# Nanobody swaps against a PadR-family regulator

Our target is a PadR N-terminal domain-containing transcription regulator from Amycolatopsis: MEISQLLKGVLDLAVLAVLREDDGYGYDVLRRLRQAGLDEVGDASVYGTLRRLYKGGLLTSYVVPSEEGPHRKYYSMNELGRRRLAESGNTWRTFAKTMDNLLGEAS

Our starting nanobody is: QVQLVESGGGLVQAGDSLTLSCAASGRTESIWYAGWFRQHPGKEREFVASIDWDNGDTYYADSVKGRFTISRDDVKNMVYLQMNSLKPEDTAVYYCAANNNDAVIGRPSEADYWGQGTQVTVSS

Predicted structure:
Amino acid sequence: MEISQLLKGVLDLAVLAVLREDDGYGYDVLRRLRQAGLDEVGDASVYGTLRRLYKGGLLTSYVVPSEEGPHRKYYSMNELGRRRLAESGNTWRTFAKTMDNLLGEAS
Amino acid sequence: QVQLVESGGGLVQAGDSLTLSCAASGRTESIWYAGWFRQHPGKEREFVASIDWDNGDTYYADSVKGRFTISRDDVKNMVYLQMNSLKPEDTAVYYCAANNNDAVIGRPSEADYWGQGTQVTVSS
């Protein structure tokens, strides 16, 4: 099973977790996900996730002017996004514990 | 993949108005920003206007502020440029542009997709 298949189920959670630390634009969020160990995450998937979370009312956005490159659209997690992160994080921890127990039953 | 097709160009007199249209097709759900550039004879493409596909925020070159209005119809996948108070200096080939990332379009390098262009000629 490829890591990219696992990511399909949890990419929203991962993106929200990155934005909890700091606001970010798409490439920045992609870079932070890869630095966290999700090396195979694609840029289109991250951009699509940010847009979906924004349209779903979980993020707000603003533009930051740049003197050296393009102006970038930054995303910020709002209160609804923070609640979704907490809820989804709890669901993930329960799922991960269940899977760890199943995989460890041979001991 | 997005395809862009411009229409509405033509020959007009100074002071006239003209509306350019751009029809987007293909993977239009991937459009983040759309915009218009123009190219004067012998010059590089220059920015005219752009619009955020999601929230409708608009950006204009100083040379067209107050005279040109960009808008979009995200149901019909159309981008429009209303050009008022046209001047001979506005004579150019106008290109529709779009991208699929979070860079605000203000330079040609920020566009991923281009139309073929439509000629606008403003006679004095």

The site spans the target's helices (G26, Y47, R51, Y54), strands (S61, V63, R72, K73, Y75) and loops (Y25, G69, P70, H71). The nanobody's CDR1 and CDR2 loops gather around target R51, while CDR3 runs along target P70 to K73. We number each chain sequentially, without an antibody scheme.

All structures and binding effects are model predictions, and experiments might disagree. We compare each variant with the reference, the best design so far.

Variant 1. We begin with D54W in CDR2, and predicted binding is reduced. The binder's aspartate forms salt bridges with target R51, K55 and K73, which tryptophan cannot do. Lost charge pairing is a likely cause, though the variant has no reliable pose to inspect.

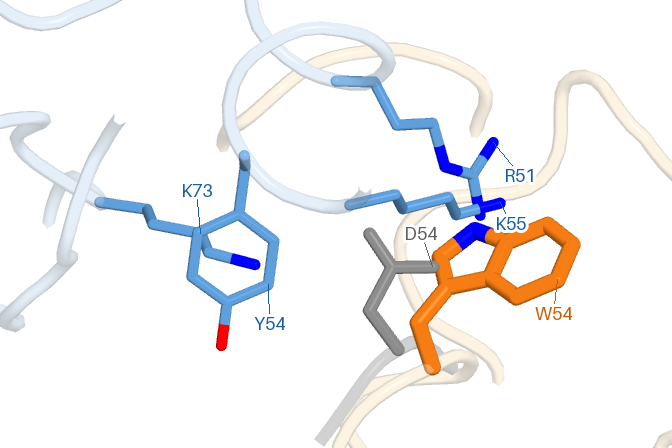
D54W is laid onto the reference pose, with the old side chain gray, the new one orange, and target R51, Y54, K55 and K73 blue. In every panel, a dashed line is a polar contact in that particular model; the text goes by what most predictions agree on, which may be fewer bonds.

Variant 2. D54L with N55G is strongly disfavored by the calculation. Leucine also removes the charge, while glycine removes a side chain that brushes target Y54 and S61 and may loosen the loop. The pose is uncertain, and we cannot separate these effects.

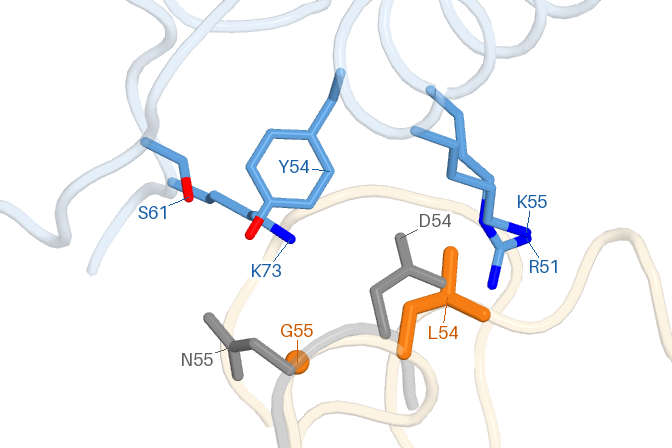
D54L and N55G are laid onto the reference pose beside target R51, Y54, K55, S61 and K73.

Variant 3. W32Y in CDR1 with A103V in CDR3 outperforms the reference in silico. Tyrosine keeps tryptophan's packing against target Y47 and R51, though not Y75. Valine rests on target P70 as alanine does, offering more nonpolar surface. Either swap could be responsible, and we carry both forward.

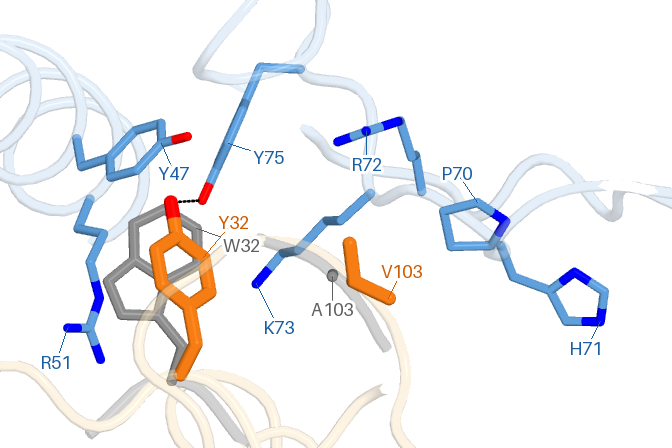
W32Y and A103V appear with target Y47, R51, P70 to K73, and Y75.

Variant 4. With D52T and Y59F in CDR2, the design is far inferior by the score. Threonine cannot replace the salt bridge from binder D52 to target K73, whereas binder Y59 only grazes target V63. That makes the lost charge our main suspect, but the model cannot place this variant confidently.

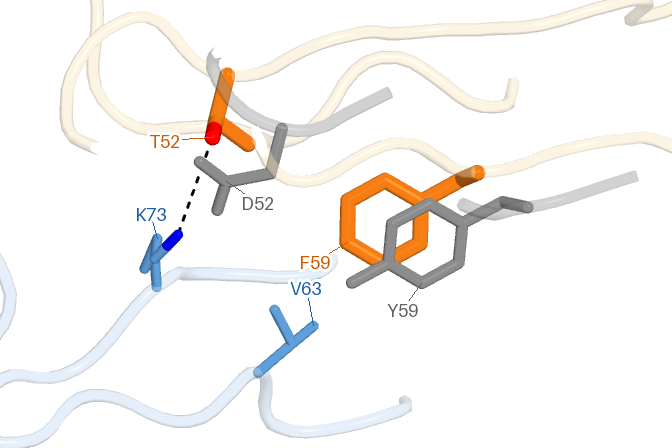
D52T and Y59F are shown with target V63 and K73.

Variant 5. Y59F paired with R107Y in CDR3 underperforms in silico. Phenylalanine still grazes target V63, while the new tyrosine loses arginine's faint contact with target G69. Such marginal contacts do little to explain the drop.

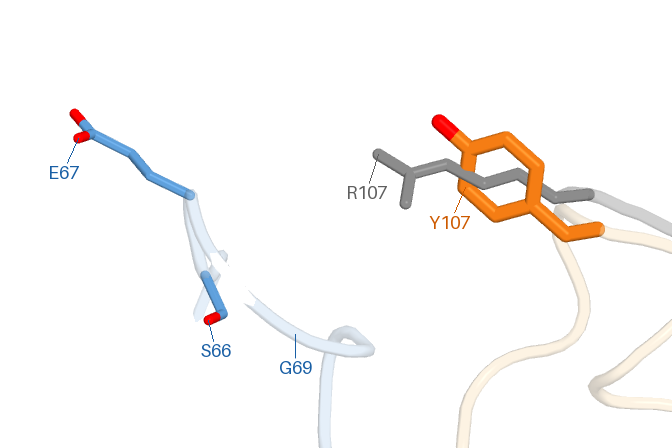
R107Y is shown near target S66, E67 and G69.

Variant 6. Next comes Y33F in CDR1, and predicted binding is improved. Tyrosine lightly touches target V63 and K73, and phenylalanine only K73. Perhaps the hydroxyl sheds water without gaining a partner, though the contacts give no clear reason. F33 joins the reference.

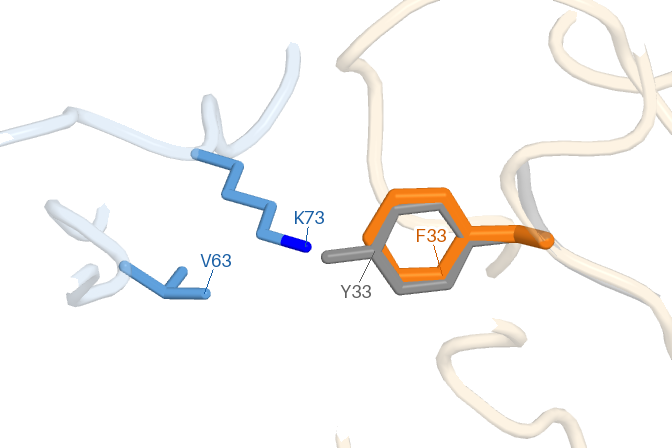
Y33F appears beside target V63 and K73.

Variant 7. E110D and D112Q, both in CDR3, are together favored by the calculation. Either acid at binder position 110 just skims target P70, and neither residue at 112 holds a steady contact. The interface leaves this gain unexplained, and we keep both swaps.

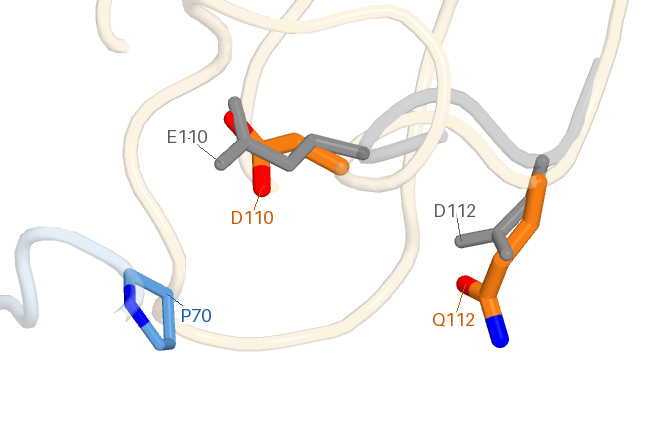
E110D and D112Q are shown with target P70.

Variant 8. For E29D with I31V in CDR1, predicted binding is reduced. Both positions keep their backbone hydrogen bonds to target R51. However, binder Y32 loses a hydrogen bond to target Y75 that the reference now has, so the shorter side chains may shift the loop.

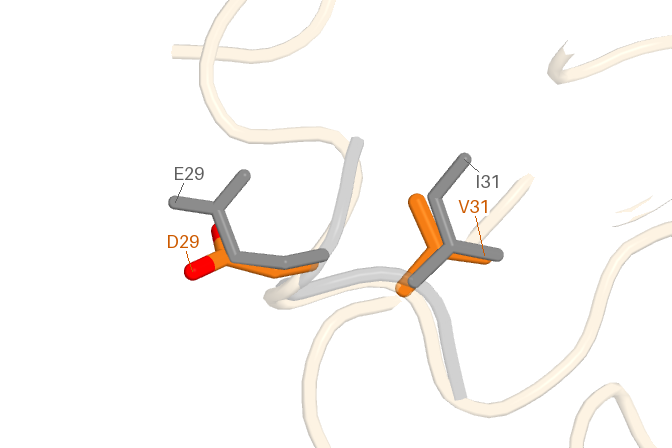
E29D and I31V are shown, with no target residue close enough to draw.

Variant 9. D54G alone is far inferior by the score. In the reference, binder D54 pairs with target R51 and K55 and lies against target Y54. Glycine offers neither charge nor side-chain packing, which plausibly explains the loss, although no dependable pose emerges.

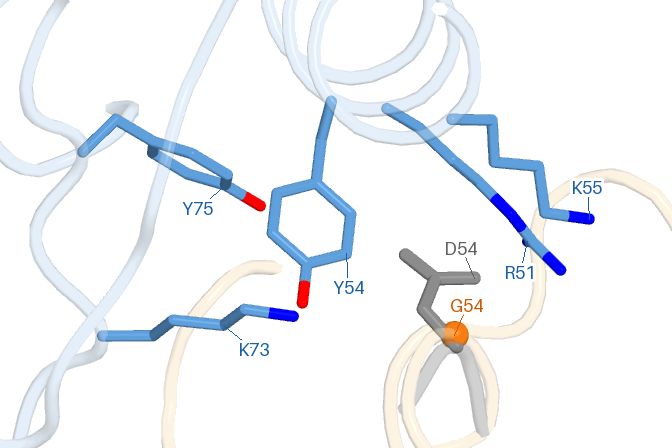
D54G appears among target R51, Y54, K55, K73 and Y75.

Variant 10. D54E with Y59N underperforms by a wide margin in silico. Glutamate packs against target R51 and Y54 and keeps the R51 salt bridge, but loses target K55. Asparagine gives up the light touch on target V63. Meanwhile, binder Y32 switches its hydrogen bond from target Y75 to the backbone of target Y47. The longer acid may fit poorly, but either swap could contribute.

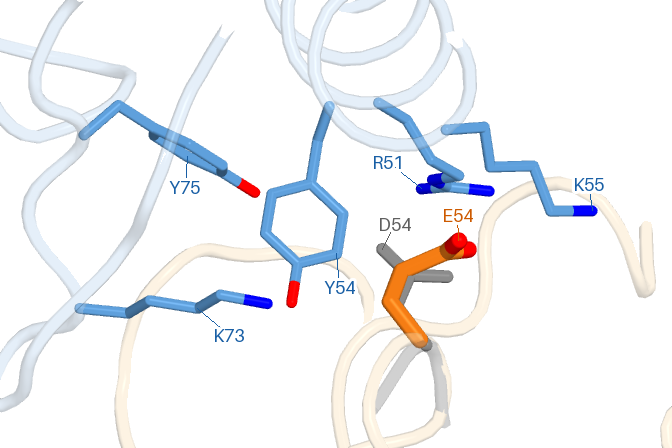
D54E is shown with target R51, Y54, K55, K73 and Y75.

Variant 11. Y32F with F33Y is disfavored by the calculation. Binder F32 still lies against target Y47 and R51, but has no hydroxyl to bond to Y75. Binder position 33, which by now packs against target K73, returns to glancing contacts. Elsewhere, binder D54 leaves target Y54, and binder D102 loses its salt bridge to target R72. Since F33Y undoes an earlier gain, we cannot blame Y32F alone.

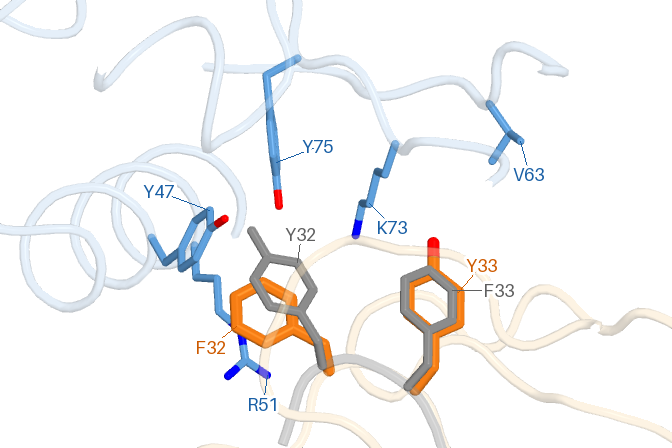
Y32F and F33Y appear with target Y47, R51, V63, K73 and Y75.

Variant 12. With N100F and N101V in CDR3, the design is superior by the score. As before, binder position 101 packs against target Y47 and position 100 only brushes it, but nonpolar side chains may suit that ring better than amides. Binder S30 gains a backbone hydrogen bond to target R51, and binder D102 gains packing against target Y47 while losing the R72 salt bridge. Both swaps enter the reference.

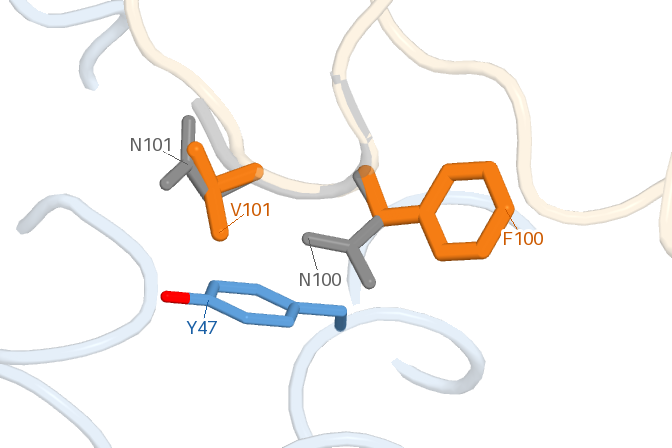
N100F and N101V are shown beside target Y47.

Variant 13. Under D54E and D102E, predicted binding is sharply reduced. Binder E54 trades the salt bridge with target R51 for one with K73, and hydrogen-bonds to target Y75. Binder E102 reaches target Y25 and R72 and hydrogen-bonds to Y47, but loses the bond to the target's G26 backbone. Binder V101 also comes off Y47. The longer acids seem to find new partners at the expense of a better fit.

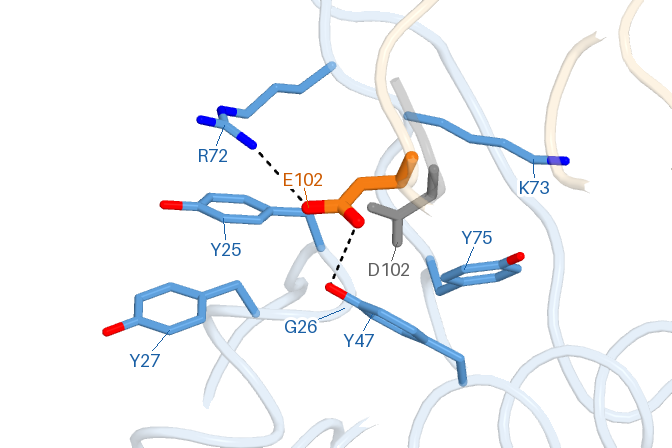
D102E appears among target Y25, G26, Y27, Y47, R72, K73 and Y75.

Variant 14. E29Q leaves predicted binding essentially unchanged. Both residues make only slight contact with target R51, suggesting that this charge matters little. Binder D102 regains its salt bridge to target R72 without evident benefit, and the reference stands.

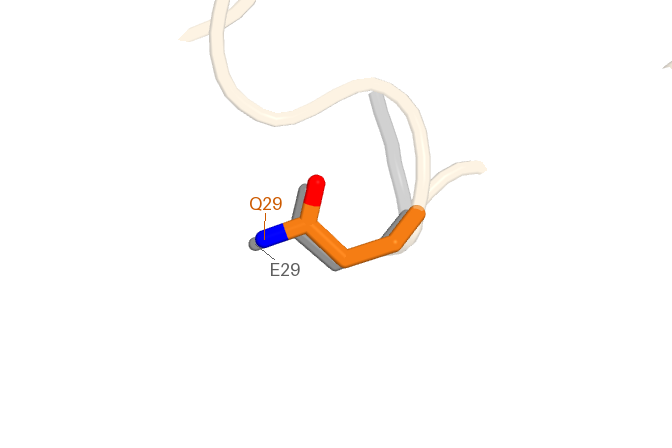
E29Q is shown, with no target residue near enough to include.

Variant 15. D102S with D110F is inferior by the score. Serine keeps the hydrogen bonds to the backbones of target G26 and K73, but loses the charge and the packing against target Y47. Binder V103 also loses its packing against target R72. Binder F110 settles onto target P70, and binder D52 onto target K73, apparently without making up the difference.

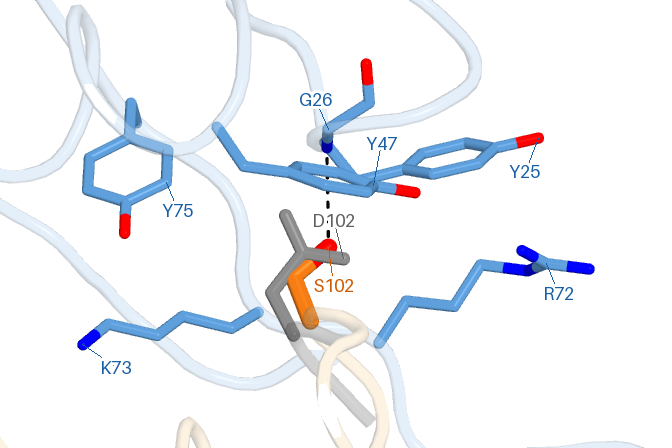
D102S is shown with target Y25, G26, Y47, R72, K73 and Y75.

Variant 16. Y32W, restoring the starting residue, is strongly disfavored by the calculation. Tryptophan covers target Y47, R51 and Y75 but loses the hydrogen bond to Y75, and binder D102 no longer packs against target Y47. This isolates a preference for tyrosine, plausibly for its size and hydroxyl, and suggests that W32Y contributes to the gain in variant 3.

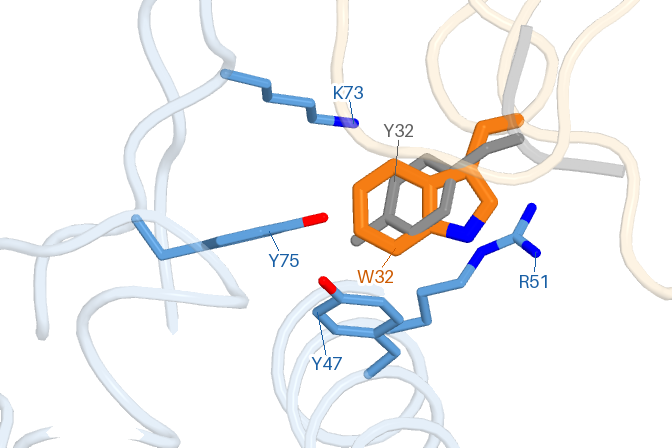
Y32W appears beside target Y47, R51, K73 and Y75.

Our best design is variant 12, far superior to the start by the score and with a confidently predicted interface. It carries W32Y, Y33F, N100F, N101V, A103V, E110D and D112Q: QVQLVESGGGLVQAGDSLTLSCAASGRTESIYFAGWFRQHPGKEREFVASIDWDNGDTYYADSVKGRFTISRDDVKNMVYLQMNSLKPEDTAVYYCAANFVDVVIGRPSDAQYWGQGTQVTVSS

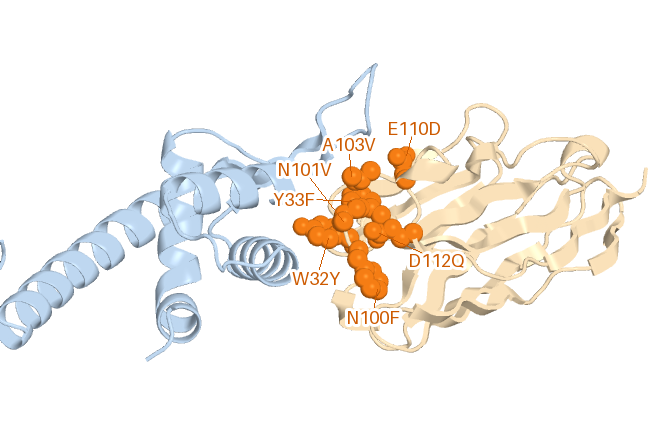
The final complex shows the target in pale blue and the binder in pale orange, with side chains changed from the start as orange spheres.

So what does this target want? In CDR2, the predictions favor short acids facing its basic residues: binder D52 at target K73, and binder D54 at target R51 and Y54. In CDR1, they favor tyrosine at 32, lying against target Y47 and R51 and bonding to Y75, and phenylalanine at 33 beside target K73. Binder positions 30 and 31 hold target R51 through their backbones.

In CDR3, the predictions favor aspartate at 102, bonded to the backbones of target G26 and K73, with nonpolar neighbors. Binder V101 meets target Y47, V103 meets target P70 and R72, and the unvaried V104 meets target V63 and H71. The binder's F100, V101, V103, D110 and Q112 all arrive in paired swaps, so their individual worth remains open.

The calculation disfavors tryptophan at binder position 32 and every variant that replaces D52, D54 or D102, although of those acids only D54 is swapped alone. Even the glutamate variants fall well behind, which suggests that predicted binding here depends on an acid's reach as well as its charge.